The target was the UPF0235 protein D6786_02875 from a Gammaproteobacteria bacterium.

Target sequence: MTWWRWEGEDLVLLLSIQPRARRDEVTGLHDGRLRLRITAPPVEGKANRHLLGWLADAFGVPRSRVELESGESGRRKRARIHAPGRLPEWFGRLGGEG

Starting minibinder sequence: SREERERRLAEEAAELLEALMAEGRSPDKYNRMHRVVQRFSRRVESDEAFDELERRVEERARRHRGRDVRRALRVFYVMVEHFRRLYRQ

Here is the predicted structure of the unmutated complex.
């Protein structure tokens, strides 16, 4: 059970989002999901836009290559990154199935 | 010696990666490629080992033509760069 997988060139992530944080940061893994704090308020449109921008920066792609597949309302989300340009350091540190 | 062991590890990994890259639309091939590169990274002790892996994979990829192999090679470079940075020591 892992919080990420490749589907073709796309990388799919399972996330647990904590809004209204002091800073954007990855805080670890919980229940098979990447726990991520974001500074955006818990207003759906704002939180989702912020998340997608943050992921785009982290994975080195334009915003248009990041989409939210599920969890538009709620903290548990599934995101898709098309053809990531890089994998951020925390991706490898948190690991996956070895 | 360490150099000989790492050359052997790079050759073994490159063979597996070549086979995966040559698979057409396989739903799991990139996950398997990720695991091969990850496992390689855990078993080597030098930055030069990653250079050797890249060299061998590039050589093997030339044996194949097509968009699928080219895409797989691009993703391979993303994976190697990632694990090389984590290795940094």
């Amino acid at each position: 059970m892992t919080w990420w997988r490749w589907e073709g060139e796309d990388l799919v992530l399972l996330l647990s989002i904590q809004p209204r944080a002091r800073r954007d940061e990855v805080t670890g893994l919980h229940d098979g999901r990447l726990r991520l704090r974001i500074t955006a308020p818990p207003v759906e449109g704002k939180a989702n836009r912020h998340l997608l921008g943050w992921l785009a920066d982290a994975f080195g792609v334009p915003r248009s290559r990041v989409e939210l597949e599920s969890g538009e309302s709620g903290r548990r989300k599934r995101a898709r990154i098309h053809a990531p340009g890089r994998l951020p350091e925390w991706f490898g540190r948190l690991g996956g199935e070895g | 010696s360490r150099e000989e062991r790492e050359r052997r590890l790079a050759e073994e990994a490159a063979e597996l990666l070549e086979a995966l890259m040559a698979e057409g639309r396989s739903p799991d091939k990139y996950n398997r490629m990720h695991r091969v590169v990850q496992r390689f990274s855990r078993r080597v002790e030098s930055d030069e080992a990653f250079d050797e892996l890249e060299r061998r994979v590039e050589e093997r990829a030339r044996r194949h033509r097509g968009r699928d192999v080219r895409r797989a090679l691009r993703v391979f470079y993303v994976m190697v760069e990632h694990f090389r940075r984590l290795y940094r020591q």

All structures and binding changes described here were predicted computationally, not observed in experiments.

The first mutant, N31Q with R74F, was predicted to be strongly affinity-reducing against the starting design, which remained the reference. In that design, binder Asn31 lay against target Trp6 and hydrogen-bonded to its backbone, while binder Arg74 formed a salt bridge with target Glu9. Glutamine lengthens the amide's reach and phenylalanine removes the charge, so either could have mattered. The mutant could not be placed reliably on the target.

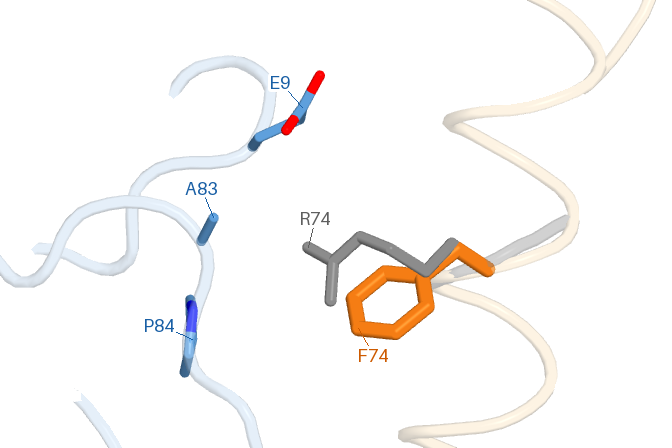
R74F laid onto the earlier design's pose near target Glu9, Ala83 and Pro84, with the old side chain gray, the new one orange and target residues blue. Throughout, dashed lines are the polar contacts of just the one model drawn; the text follows the consensus of the predictions, so the two can differ.

Relative to the reference, N31W with H82Y made the predicted interaction much weaker. Trp31 touched target Trp4 in place of Trp6 and lacked the backbone hydrogen bond. Binder His82, in helix 4, had hydrogen-bonded to the backbones of target Leu87 and Gly92. Tyr82 kept only the Gly92 bond, though it still rested against Leu87 and Phe91. Binder Arg71 also lost its salt bridge to target Glu9, and binder Leu86 its contact with Gly92, suggesting that the larger rings disturbed the wider fit.

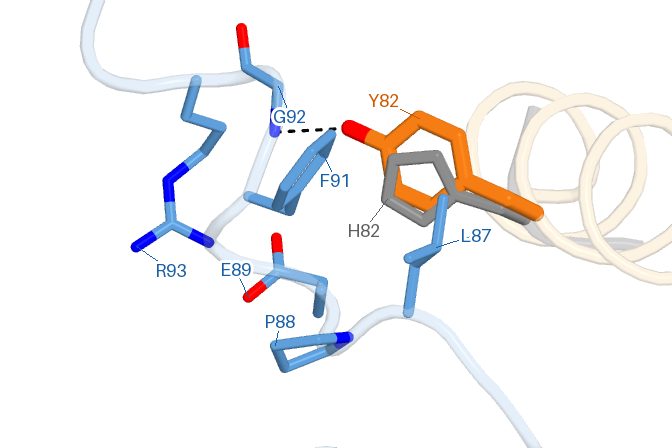
H82Y with target Leu87, Phe91, Gly92 and neighboring residues.

Next to the reference, the mutant carrying N31M and R42Q was predicted to bind far worse. Met31 spread across target Trp4, Arg5 and Trp6, and binder His82 gained contact with target Gly92, but the hydrogen bond to the Trp6 backbone was gone. Position 42 made no lasting contact as either residue, which made the missing bond the likelier explanation.

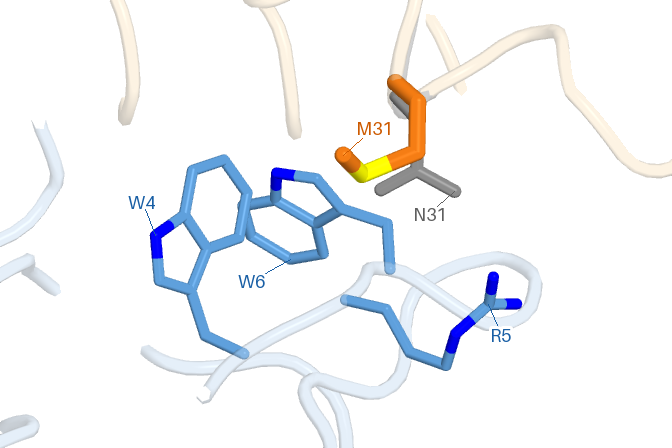
N31M with target Trp4, Arg5 and Trp6.

Introducing R42Q with V78F gave a steep decline in predicted binding. Binder Val78 had sat against the target loop at Gly85 and Arg86, where a phenyl ring may have been too bulky. No dependable pose emerged to check this, and a contribution from R42Q could not be excluded.

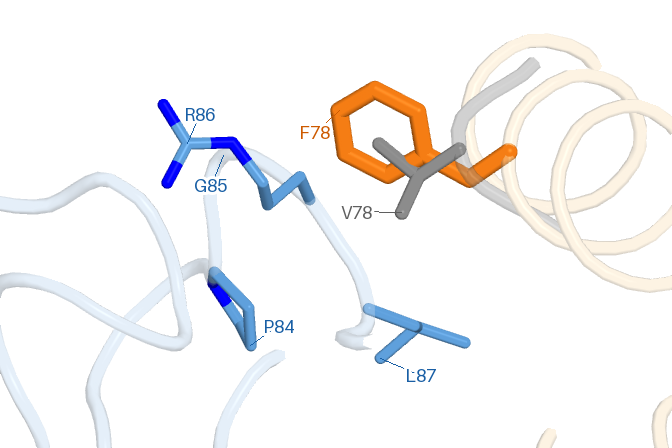
V78F with target Pro84, Gly85, Arg86 and Leu87.

The Y30I and V78T mutations together badly hurt predicted binding, leaving the pose uncertain. Binder Tyr30, in helix 2, had covered target Trp6 and Gly8 with a broad ring that isoleucine cannot match. Threonine is shaped like valine but would put a hydroxyl where a methyl had been, so polarity as well as size may matter at position 78.

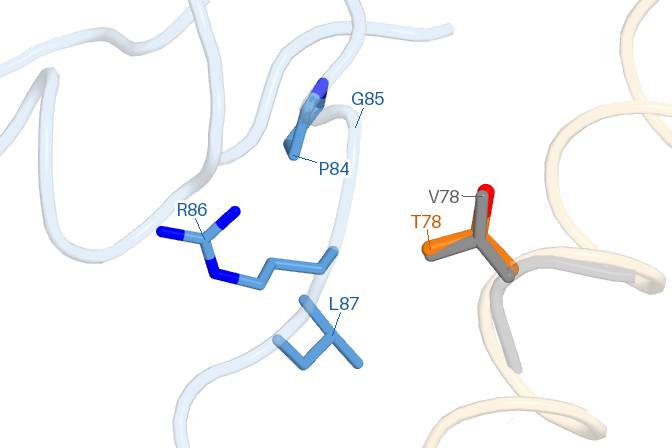
V78T with target Pro84, Gly85, Arg86 and Leu87.

In the model, H34I with R74Y appeared to leave the binder far worse at binding, with no trustworthy pose. Binder His34 had nestled against target Trp4 and Phe91 and hydrogen-bonded to Trp6. Isoleucine offers neither a flat ring nor a polar group, and tyrosine at 74 cannot form the salt bridge with target Glu9. Either loss could have contributed.

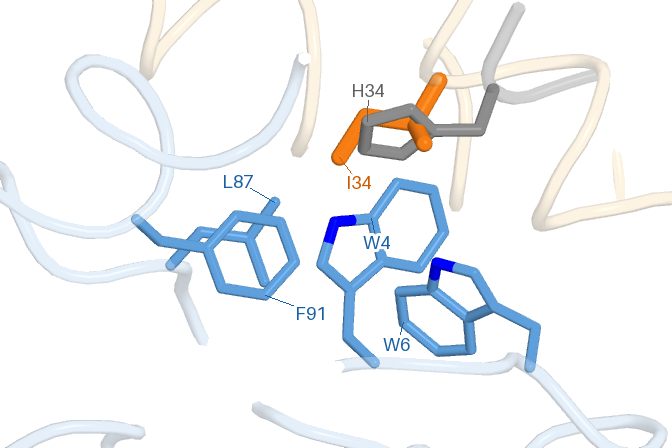
H34I with target Trp4, Trp6, Leu87 and Phe91.

The combination of N31F, Q38D, M79Y and H82W was also predicted to be strongly affinity-reducing. Binder Gln38 had only grazed target Glu97, but Asn31 and Met79 had both contacted target Trp6, and His82 had bonded to the target backbone. Large aromatic rings at those three sites may have crowded the interface, although the unresolved pose left the cause open.

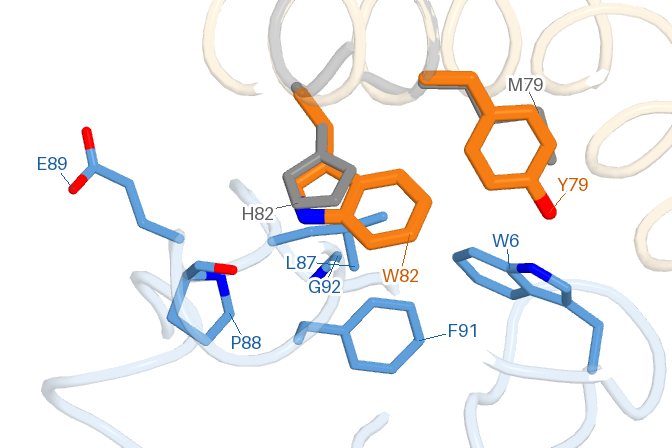
H82W and M79Y laid onto the earlier design's pose near target Trp6, Leu87, Phe91 and Gly92.

Relative to the reference, R42A with V80L made the predicted interaction stronger, and this mutant became the new reference. Neither position, in helices 2 and 4 respectively, touched the target consistently before or after, so the contacts did not explain the gain. Alanine and leucine both favor helices and may have steadied the binder's fold.

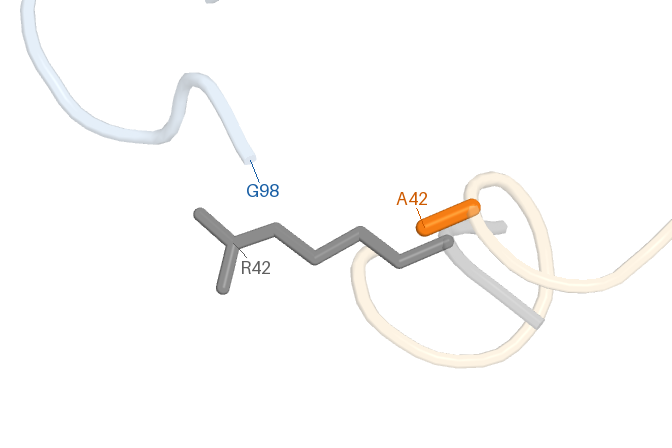
R42A with target Gly98.

The mutant combining A13T, E15R, H34Y and E58R was predicted to bind better than that reference and replaced it. Only position 34 was at the interface. Tyrosine kept histidine's contacts with target Trp4 and Phe91 and also reached Leu87, while binder His82 picked up contact with target Glu89. A larger ring plausibly suited this hydrophobic patch, but the accompanying mutations in helices 1 and 3 meant that it could not be credited alone.

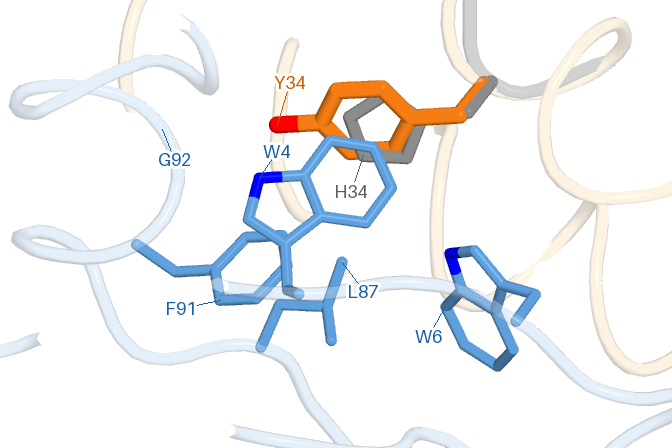
H34Y with target Trp4, Trp6, Leu87, Phe91 and Gly92.

Introducing V36A with V75A brought an improvement in predicted binding, and both were carried into the reference. Position 36 stayed clear of the target. Binder Val75 had touched target Trp6, and alanine gave up that contact, while binder Tyr30 gained one with target Glu9. The smaller side chains may have let the helices settle differently, though their effects were not separated.

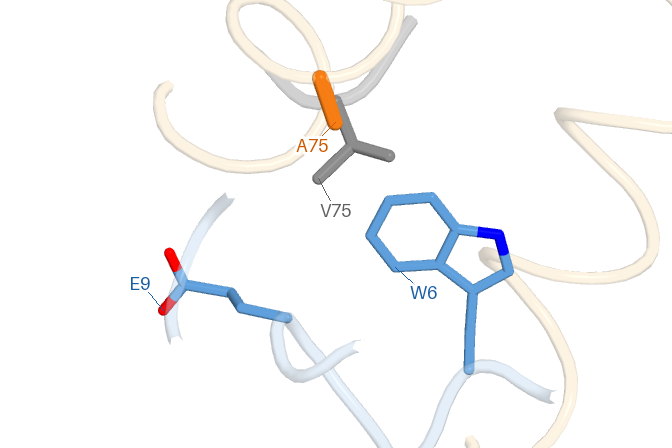
V75A with target Trp6 and Glu9.

The N31W and H82R pair severely hurt predicted binding, and no convincing complex formed. In the reference, Asn31 still bonded to the backbone of target Trp6, and His82 to those of Leu87 and Gly92. Arginine can donate hydrogen bonds, but it is much longer and more flexible than histidine and may not have reproduced that geometry. Trp31 could equally have been responsible.

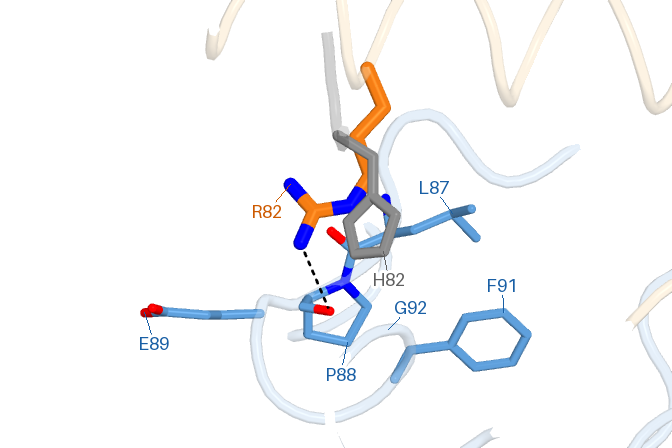
H82R with target Leu87, Pro88, Glu89, Phe91 and Gly92.

In the model, E48A with R85E appeared to leave the binder no better or worse at binding, so the reference stood. Position 48, in helix 3, made no contact. Binder Arg85 had formed a salt bridge with target Glu89 while lying near the like-charged target Arg86. Glu85 engaged neither, and binder Gln89 came to rest against target Glu89. Losing an attraction and a repulsion together may have evened out.

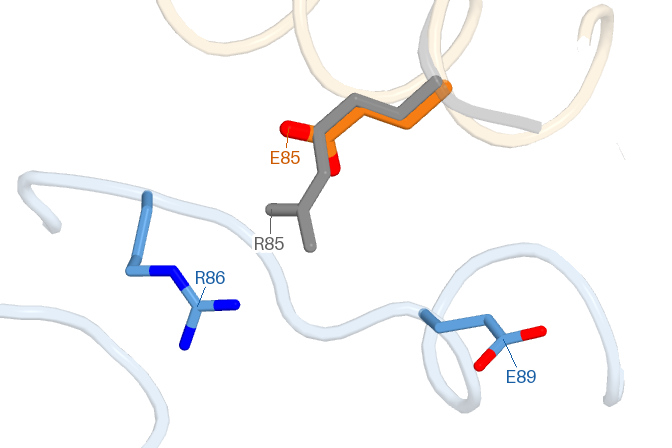
R85E with target Arg86 and Glu89.

The set N31Y, R71K, V78S and R85Q was predicted to be strongly affinity-reducing and yielded no credible pose. Lys71 retained the charge that had paired with target Glu9, while Gln85 lacked the charge that had paired with target Glu89. The stronger suspects were tyrosine replacing the small amide at target Trp6 and serine replacing the nonpolar valine at Gly85 and Arg86.

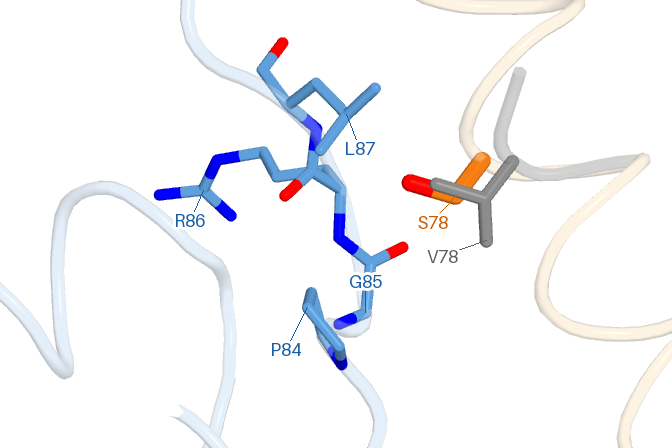
V78S with target Pro84, Gly85, Arg86 and Leu87.

Relative to the reference, R35A with R85A made the predicted interaction neither stronger nor weaker, and was not kept. Binder Arg35 had leaned on target Trp4, and Arg85 had sat between target Arg86 and Glu89. Neither alanine maintained contact, suggesting that both arginines contributed little overall.

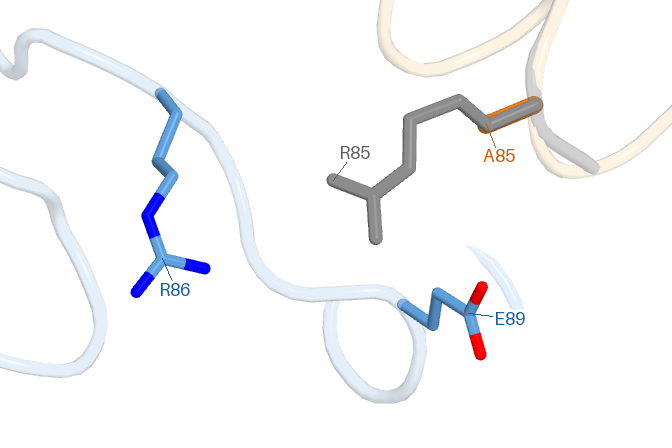
R85A with target Arg86 and Glu89.

The mutant with Y34H and R85E was predicted to bind about as well as the reference, which was retained. His34 kept target Trp4 and Phe91, gave up Leu87 and hydrogen-bonded to Trp6. Glu85 was again disengaged, binder His82 lost contact with target Glu89, and binder Gln89 lost a hydrogen bond to target Arg93. Either ring therefore seemed acceptable at 34, weakening the case that tyrosine alone had driven the earlier gain.

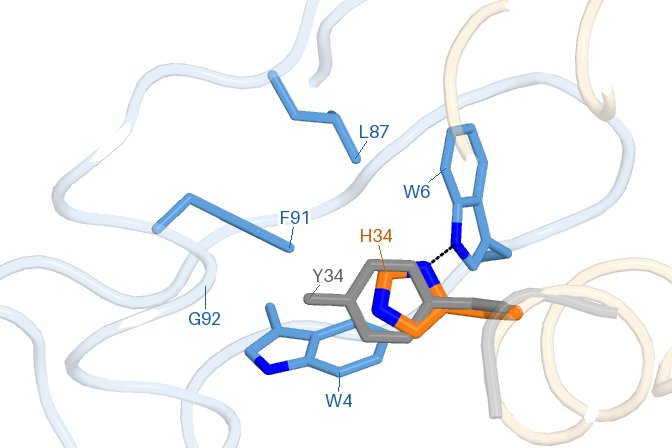
Y34H with target Trp4, Trp6, Leu87, Phe91 and Gly92.

Introducing R35A with Q38A produced no real shift in predicted binding and left the reference unchanged. The alanines dropped Arg35's contact with target Trp4 and Gln38's glancing contact with target Gly96. Both helix 2 side chains appeared dispensable, perhaps because binder Tyr34 already covered Trp4.

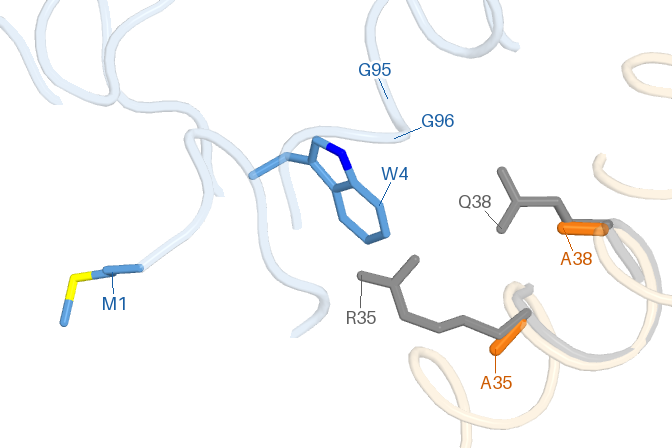
R35A and Q38A with target Met1, Trp4, Gly95 and Gly96.

The R65G and R85E pair was neutral for predicted binding and was not adopted. Position 65 lay in a binder loop with no lasting target contact. Glu85 again lost the salt bridge to target Glu89, while binder His82 gained contact with target Phe91 and binder Gln89 with Glu89. Charge reversal at 85 thus seemed tolerated alongside several different mutations.

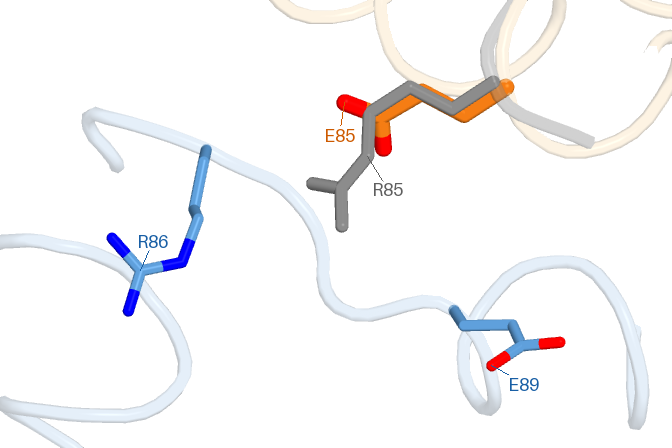
R85E with target Arg86 and Glu89.

In the model, D28E with R71H appeared to leave binding essentially as it was, and the reference stayed. Binder Asp28 had made no steady contact, whereas the longer Glu28 formed a salt bridge with target Arg5. His71 still lay against target Glu9 but replaced arginine's salt bridge with a hydrogen bond. These changes may have offset each other, or both may have been minor.

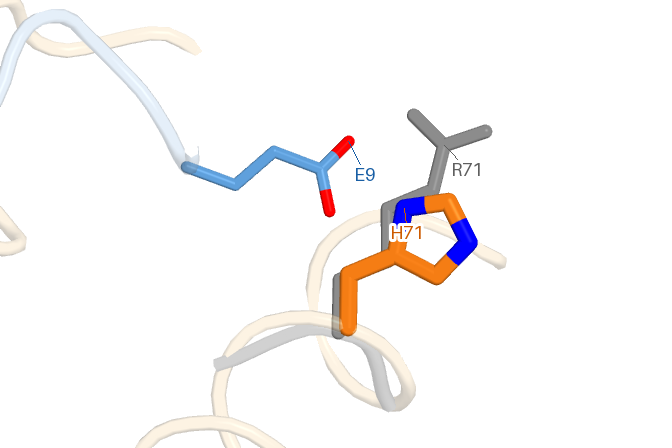
R71H with target Glu9.

The N31I and L86P mutant was predicted to be strongly affinity-reducing, with no reliable placement on the target. Isoleucine's side chain cannot make Asn31's hydrogen bond to the target Trp6 backbone. Binder Leu86 had rested on target Glu89 and Gly92, and proline would probably distort that end of helix 4 as well as shorten the side chain.

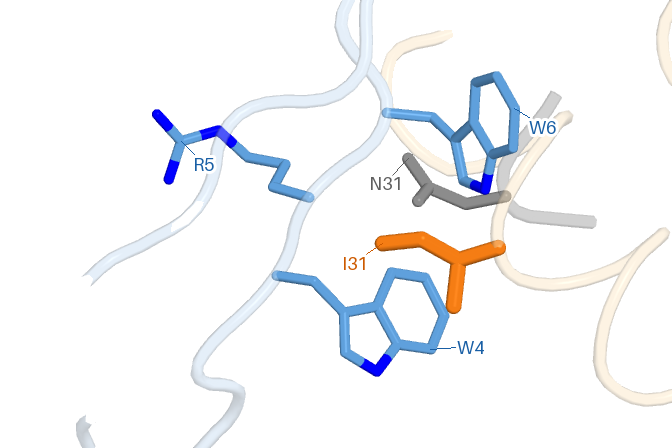
N31I with target Trp4, Arg5 and Trp6.

The best design overall was the reference established by V36A and V75A, which also carried A13T, E15R, H34Y, R42A, E58R and V80L. It was predicted to bind far better than the starting design, and its interface was modelled with confidence.

Final sequence: SREERERRLAEETARLLEALMAEGRSPDKYNRMYRAVQRFSARVESDEAFDELERRVRERARRHRGRDVRRALRAFYVMLEHFRRLYRQ

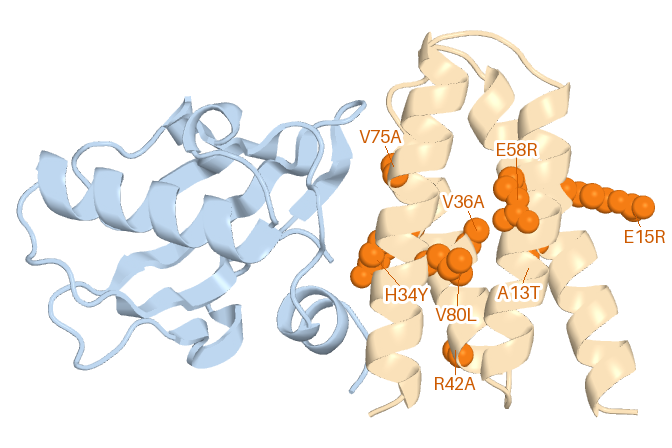
The final complex, with the target pale blue, the binder pale orange and side chains that differ from the start shown as orange spheres.

The predictions favored a binder that gripped both the target strand around Trp4 and Trp6 and the loop and helix from Gly85 to Gly92. The clearest preference was for a small amide, Asn31, bonding to the Trp6 backbone. Every mutant replacing it fared far worse, although each carried another mutation. Around it, the favored binder side chains were aromatic Tyr30 and nonpolar Met79 against target Trp6, and tyrosine or histidine at 34 against target Trp4 and Phe91. Along helix 4, they were a compact nonpolar Val78 at target Gly85 and Arg86, His82 bonding to the Leu87 and Gly92 backbones, and Leu86 against target Glu89 and Gly92. His82 was only ever changed together with Asn31, so its own importance remained less certain.

Target Glu9 was suited by a charged or hydrogen-bonding partner at binder position 71. Binder positions 35, 38 and 85 were forgiving, and the predicted gains came with mutations mostly outside the interface, including alanine at 75. The predictions argued against replacing Asn31 and, more tentatively because the mutations were combined, against isoleucine at 30 or 34, aromatics at 74, bulky or polar residues at 78, larger residues at 79 or 82, and proline at 86.